A binder for this site on the DUF2384 domain-containing protein from Actinomycetota had to cover aromatic and aliphatic side chains presented by helices while accommodating the acidic and polar groups around them, several of them in loops. Burying a nonpolar surface is generally favorable, but a polar group that loses its water needs a new partner.

Target sequence: MATLLEHLYEGGVVDTADLARVSETNPRSVARWRSKESKPRREAEDRLLELRAVVDLTRTVMSDDAARFWMRSPNPDLGYDKPLDLVAAGQYQRVVDLLLALAEGVTA

Starting minibinder, 73 residues: VLEELLEIAESKYRQLTLLMVGFPHSGASPEEEAEVLAAFRLVTIAEQAIREALEEEEEEEGEEEEEEEEEEQ

This is the structural model for those sequences.
Amino acid sequence: MATLLEHLYEGGVVDTADLARVSETNPRSVARWRSKESKPRREAEDRLLELRAVVDLTRTVMSDDAARFWMRSPNPDLGYDKPLDLVAAGQYQRVVDLLLALAEGVTA
Amino acid sequence: VLEELLEIAESKYRQLTLLMVGFPHSGASPEEEAEVLAAFRLVTIAEQAIREALEEEEEEEGEEEEEEEEEEQ
């Protein structure tokens, strides 16, 4: 749990505001989770796990700097939604599918 | 007109995305990555501006906002 949050902060792809939005809470609650003063509810933890899958894939296919911009950029292949917004809306699978297609286009 | 500019921006967006995805495998220098990322940012800004202009054009032509309330009224 604490390891999940530490992992999500690595590379700087998402910040506390993003984590709060994805887990449907506020930045104060995320800060308490990070300091281990409280634990996220199961639903919030599930959303953070979904975000981790997306962040890990994004960082695999592009640099951390590129991932930060890509996650926050309206994507025409996603209906001009930002990938981060889709994760927050529970539609992380669409983002995963896109990232896998991108990875296939560049790997040997 | 504006729609054509949007298509050009989308094409550039996809080109730049493929370049960014290739950086971990291509051996690109940090300088090359920075240039591509800067271009990606510029294209994203342009894309947003074009979309906003299209939205403004729709608003000016009529209030076909579904009659929900828009139109500012």

All structures and shifts in binding described here came from a computational model assessing predicted interfaces, and none was measured.

Round 1 tried R14G+L18Y+F40N, and predicted affinity was lower than for the start. Neither sequence could be placed reliably on the target, so contacts did not explain the drop. The start remained the incumbent, the best design so far.

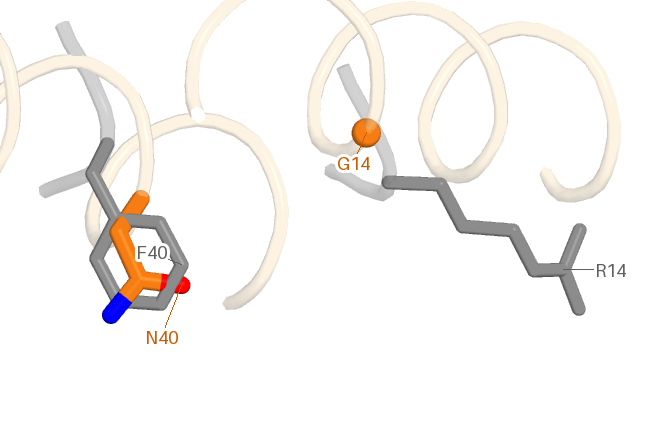
F40N and R14G with the old binder laid onto the new pose, old side chains in gray and new in orange; target residues, blue elsewhere, are too distant to appear. Each close-up shows one of several predicted models, with close polar atoms joined by dashes; the text counts only contacts that most of the models share.

In round 2, L18I left predicted binding about the same. The new isoleucine, on binder helix 1, found no consistent partner on the target, and the change was dropped.

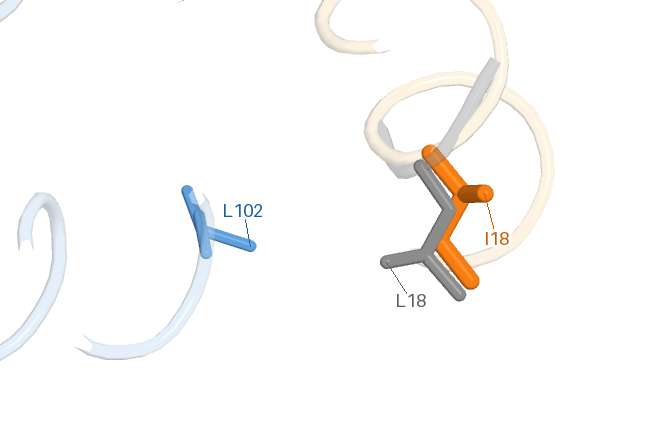
L18I, shown with target Leu102.

Round 3 made V1G+R41K+E47I, which was predicted to strengthen binding and became the incumbent. A credible pose now emerged, with Lys41 of binder helix 2 against target Phe69 and Ile47 against target Tyr80. Binder Gly1 made no stable contact. Isoleucine plausibly suited an aromatic neighbor better than a carboxylate did, although none of the three changes was tested alone.

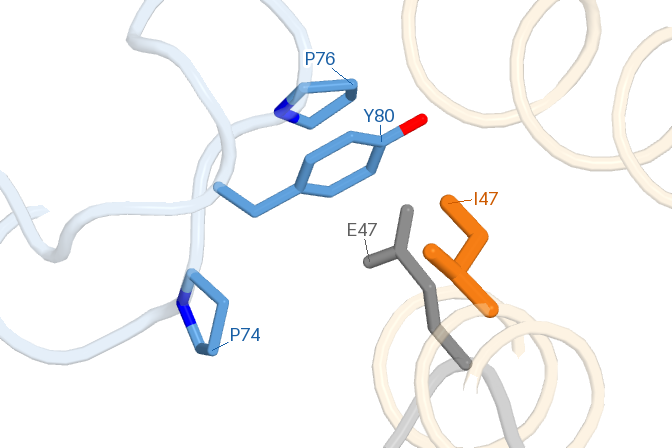
E47I with target Pro74, Pro76 and Tyr80.

With Y13R+R51N in round 4, the design was predicted to bind far worse. In the incumbent, binder Tyr13 hydrogen-bonded to target Asn75 and lay against both it and Pro76, while binder Arg51 rested on target Tyr80. The variant had no dependable pose, and either change could have been responsible.

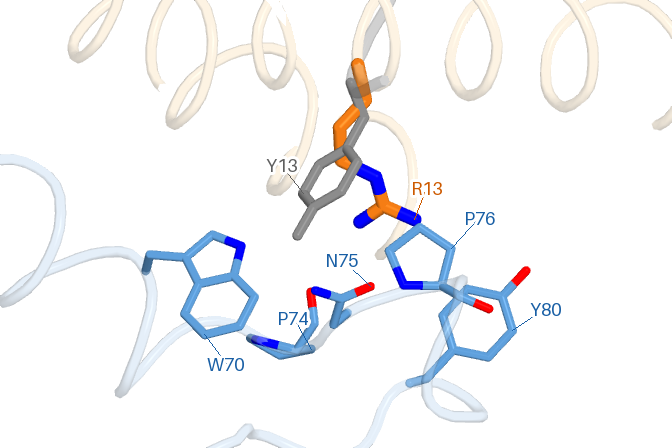
Y13R, with the variant laid onto the earlier design's pose, beside target Trp70, Pro74, Asn75, Pro76 and Tyr80.

Round 5 took Y13R alone, and predicted affinity was again far lower. This change was enough to unsettle the pose even with binder Arg51 intact. A long, flexible cation was probably a poor substitute for a ring against the target's Asn75 and Pro76.

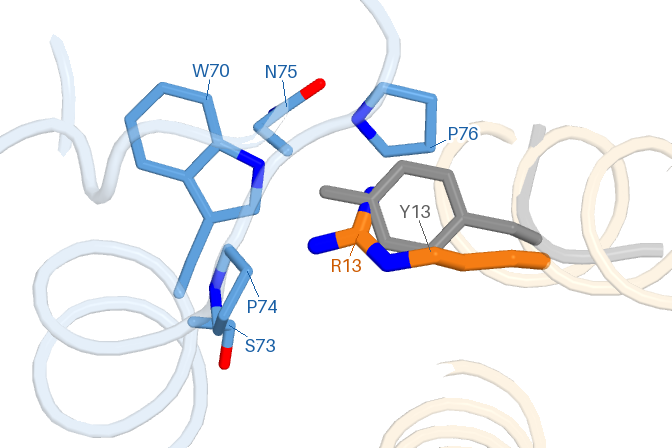
Y13R near target Trp70 and the loop from Ser73 to Pro76.

The round 6 variant, E10W+T17Y, was expected to be a weaker binder. Binder Glu10 had touched target Pro76 and Tyr80, hydrogen-bonding to the latter, and binder Thr17 had met target Leu102. Two large rings may have crowded the interface, but without a reliable pose for the variant the cause stayed uncertain.

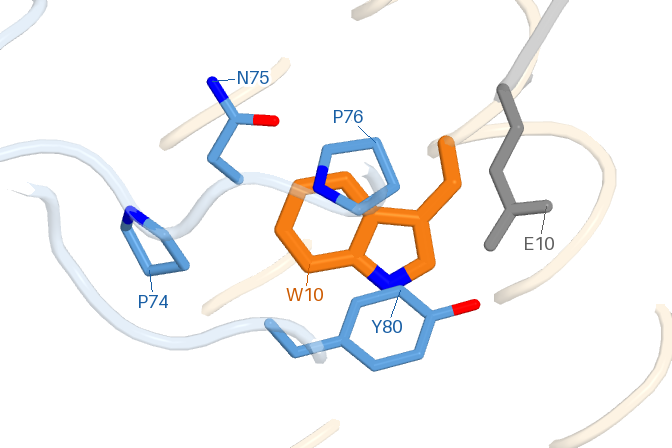
E10W with target Pro74, Asn75, Pro76 and Tyr80.

In round 7, E10M+V21M+L37N was predicted to weaken binding greatly, and no trustworthy pose remained. Binder Val21 had nestled among target Val61, Leu102 and Val106, and binder Leu37 had covered target Asp65 and Ala66. Losing the binder's Glu10 carboxylate, lengthening its valine or making its leucine polar could each have contributed.

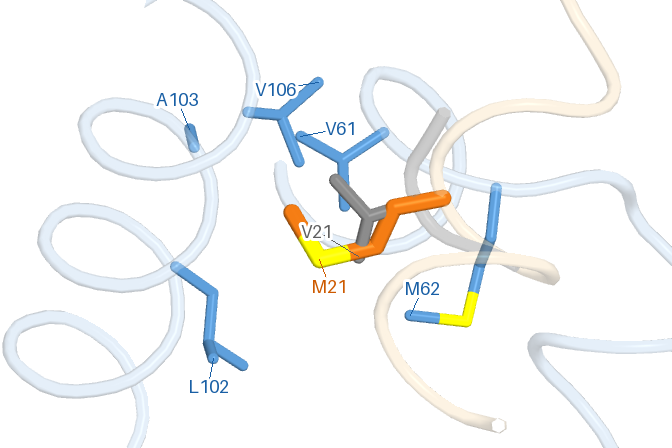
V21M among target Val61, Met62, Leu102, Ala103 and Val106.

Round 8 introduced P24K, and predicted affinity was higher. Binder Pro24 had contacted target Val61 and Met62. Lysine kept both, reached target Thr60 and hydrogen-bonded to the backbone of target Arg59. Its reach may have helped, as may the removal of a proline, which cannot donate a backbone hydrogen bond within a helix. The change was carried forward.

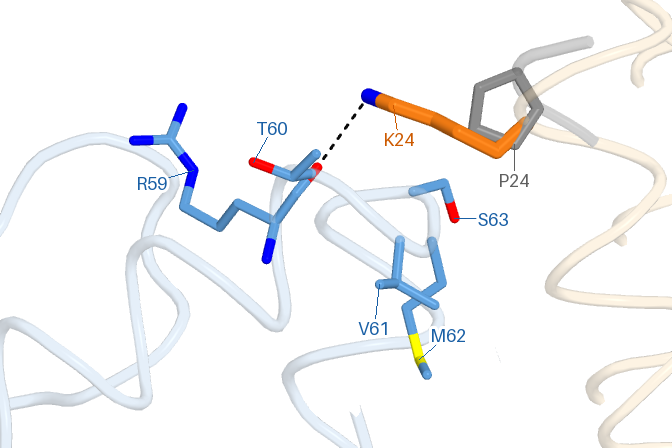
P24K alongside the target stretch from Arg59 to Ser63.

T17N, in round 9, made little difference to predicted binding. Binder Asn17 stayed against target Leu102 and added a hydrogen bond to target Trp70. Elsewhere the binder's Arg14 and Leu18 gained contacts, while its Thr44 left target Ser73. The new hydrogen bond may only have repaid the cost of dehydrating an amide, and threonine was retained.

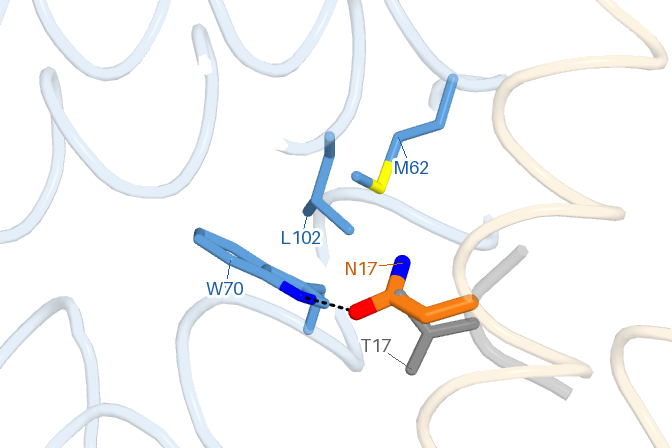
T17N with target Met62, Trp70 and Leu102.

Round 10 brought L5Q+T44V, giving a design that was predicted to bind better and became the incumbent. Binder position 5 had no lasting contact before or after. Val44 sat against target Ser73 as threonine had, and binder Gln48 picked up target Pro74. Exchanging a hydroxyl for a methyl at the interface seemed the likelier cause, though the pair was not separated.

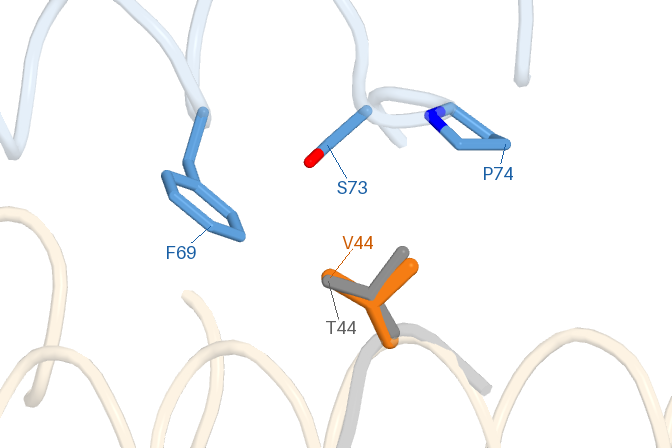
T44V beside target Phe69, Ser73 and Pro74.

For Y13H+G22E in round 11, predicted affinity was far higher, and both changes were kept. Binder His13 still lay on target Pro76 but gave up tyrosine's contacts with Asn75. Binder Gly22 had grazed target Val106, whereas Glu22 had no regular partner. The binder's Leu18 gained target Gly105, its Val21 and His25 left target Val106, and its Lys24 lost the hydrogen bond to target Arg59. These contacts did not explain so large a gain, although a smaller ring may have let the helix settle differently.

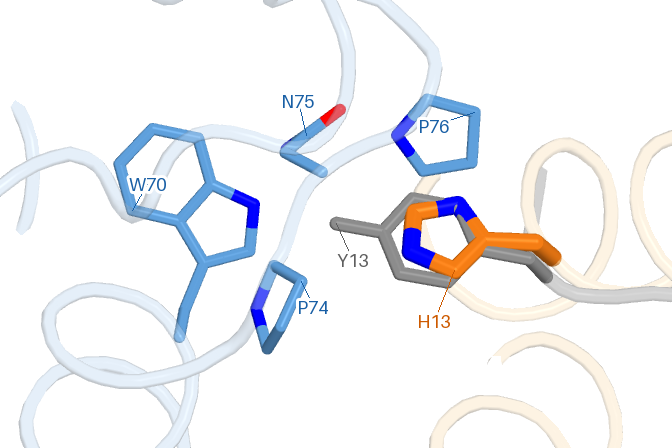
Y13H with target Trp70, Pro74, Asn75 and Pro76.

Round 12 tested L18A+L37Y+K41R, and the result was expected to be a much weaker binder. Alanine at binder position 18 lost leucine's contacts with target Gly105 and Thr107. Binder Tyr37 still met target Asp65, Ala66 and Phe69, and binder Arg41 stayed on that same phenylalanine. The shortened side chain was the visible loss, but the bulkier replacements may also have fitted poorly. The return of binder Lys24's hydrogen bond to target Arg59 did not compensate.

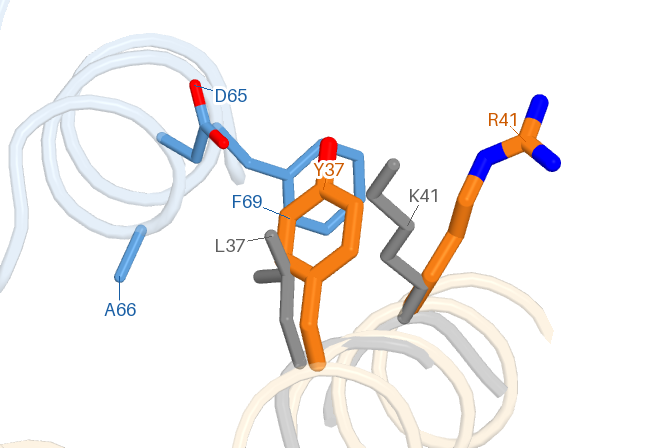
L37Y and K41R with target Asp65, Ala66 and Phe69.

In round 13, K24P+Q48E was predicted to weaken binding sharply. Binder Pro24 touched target Met62 but no longer Val61, while binder Glu48 leaned on target Pro74, which glutamine had only brushed. The binder's Leu18 also lost target Gly105, and its Val21 regained target Val106. A penalty for proline would agree with round 8, though the added charge could have shared the blame.

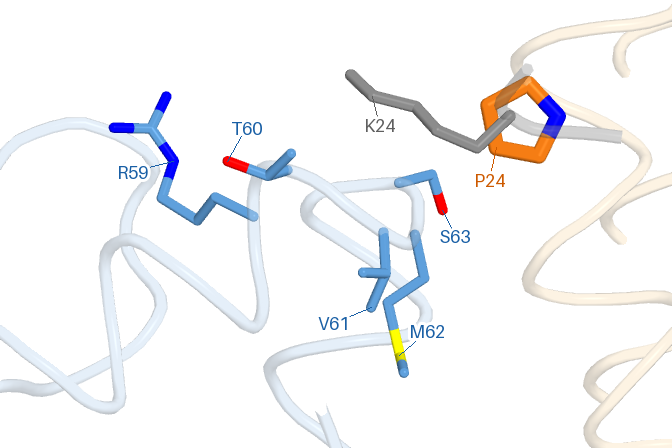
K24P beside target Arg59, Thr60, Val61, Met62 and Ser63.

Predicted affinity held about level with E55A in round 14. Neither side chain at this position on binder helix 2 engaged the target consistently, and the incumbent stood.

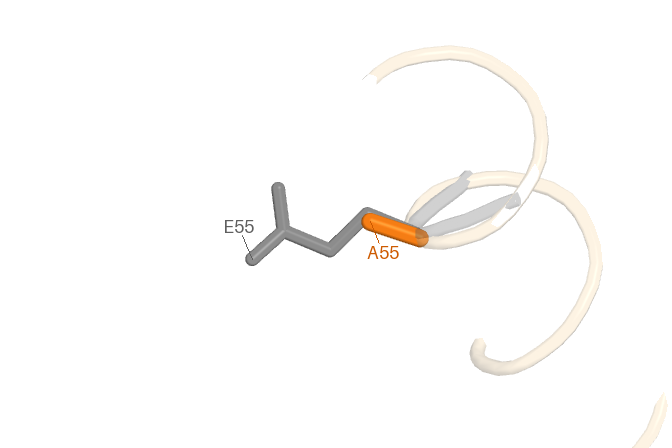
E55A, with no target residue near enough to draw.

Round 15 combined P30K+A49E+I50L, and the variant was predicted to bind about as well as the incumbent. All three binder positions lacked stable target contacts before and after, and the changes were not kept. The contrast with round 8 suggested that the value of replacing proline with lysine depended on location.

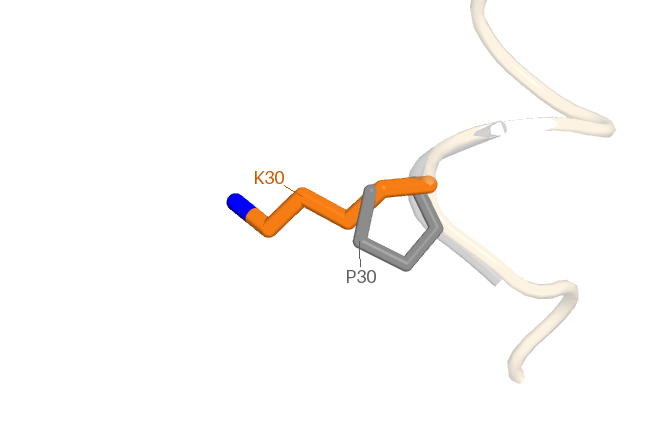
P30K, with no target residue within drawing range.

With E10I+R14L+F40Y in round 16, predicted binding was essentially unchanged. Binder Ile10 kept target Pro76 but lost Tyr80, including the hydrogen bond. Binder Leu14 traded arginine's salt bridge to target Asp77 for contact with Thr107. Binder Tyr40 held target Phe69 but not Trp70, and binder Leu18 gained target Leu102. New nonpolar packing may have offset the losses, and the incumbent stayed.

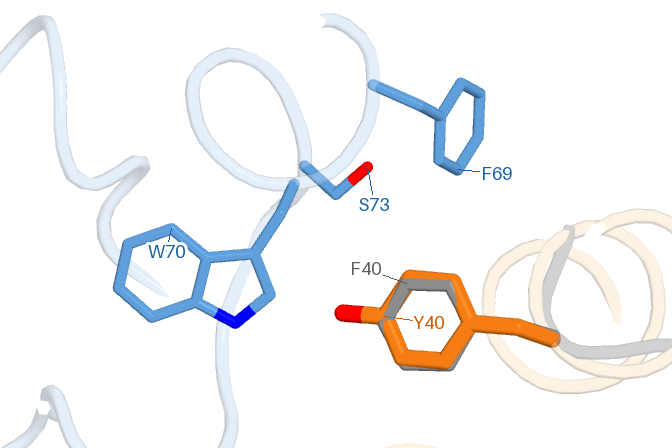
F40Y with target Phe69, Trp70 and Ser73.

Round 17 tried E68A, which had no appreciable effect on predicted affinity. This position, late in binder helix 2, made no persistent target contact with either side chain, and the change was not adopted.

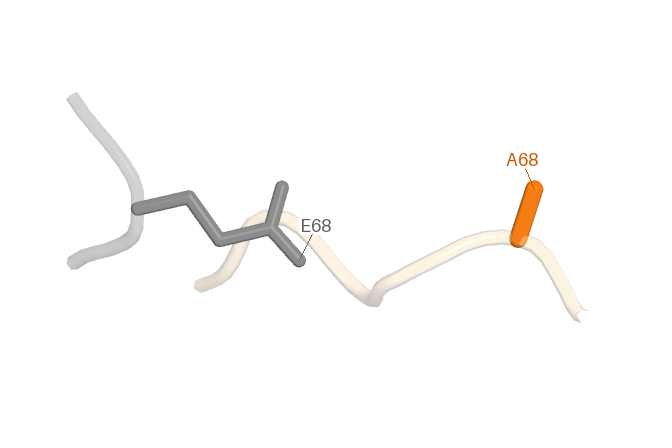
E68A with the old binder laid onto the new pose and no target residue close enough to show.

The best design overall was the one from round 11, carrying V1G+L5Q+Y13H+G22E+P24K+R41K+T44V+E47I. It was predicted to bind far better than the start, and its interface was modelled with confidence.

Final sequence: GLEEQLEIAESKHRQLTLLMVEFKHSGASPEEEAEVLAAFKLVVIAIQAIREALEEEEEEEGEEEEEEEEEEQ

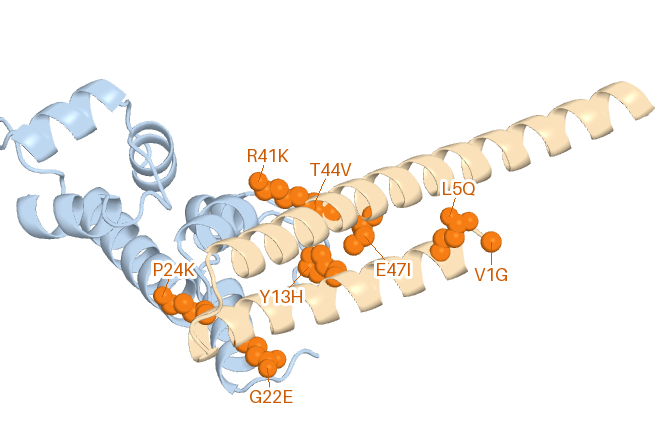
The whole final complex, with the target in pale blue, the binder in pale orange and side chains that differ from the start as orange spheres.

The predictions favored a binder that laid two helices across the site, mainly through side-chain packing. On helix 1, that meant a ring at position 13 against target Pro76, with histidine in the best design, and lysine rather than proline at 24 against target Val61 and Met62. Between them, a small residue such as threonine or asparagine at 17 met target Leu102, Leu18 reached target Gly105 and Thr107, and a compact Val21 met target Val61. Binder Glu10 and Arg14 made polar links to target Tyr80 and Asp77, but aliphatic replacements were tolerated in one combination.

On helix 2, the favored design surrounded target Phe69 with the binder's Leu37, Phe40, Lys41 and Val44, all offering hydrocarbon surface, and set its Ile47 and Arg51 against target Tyr80. The clearest thing to avoid was arginine at binder position 13, followed by proline at 24. Large aromatics at 10 and 17, alanine at 18, methionine at 21, and asparagine or tyrosine at 37 were suspect, but only as parts of combinations predicted to bind worse. Extra hydrogen bonds were no dependable guide to predicted affinity, and changes confined to positions outside the interface left it about the same.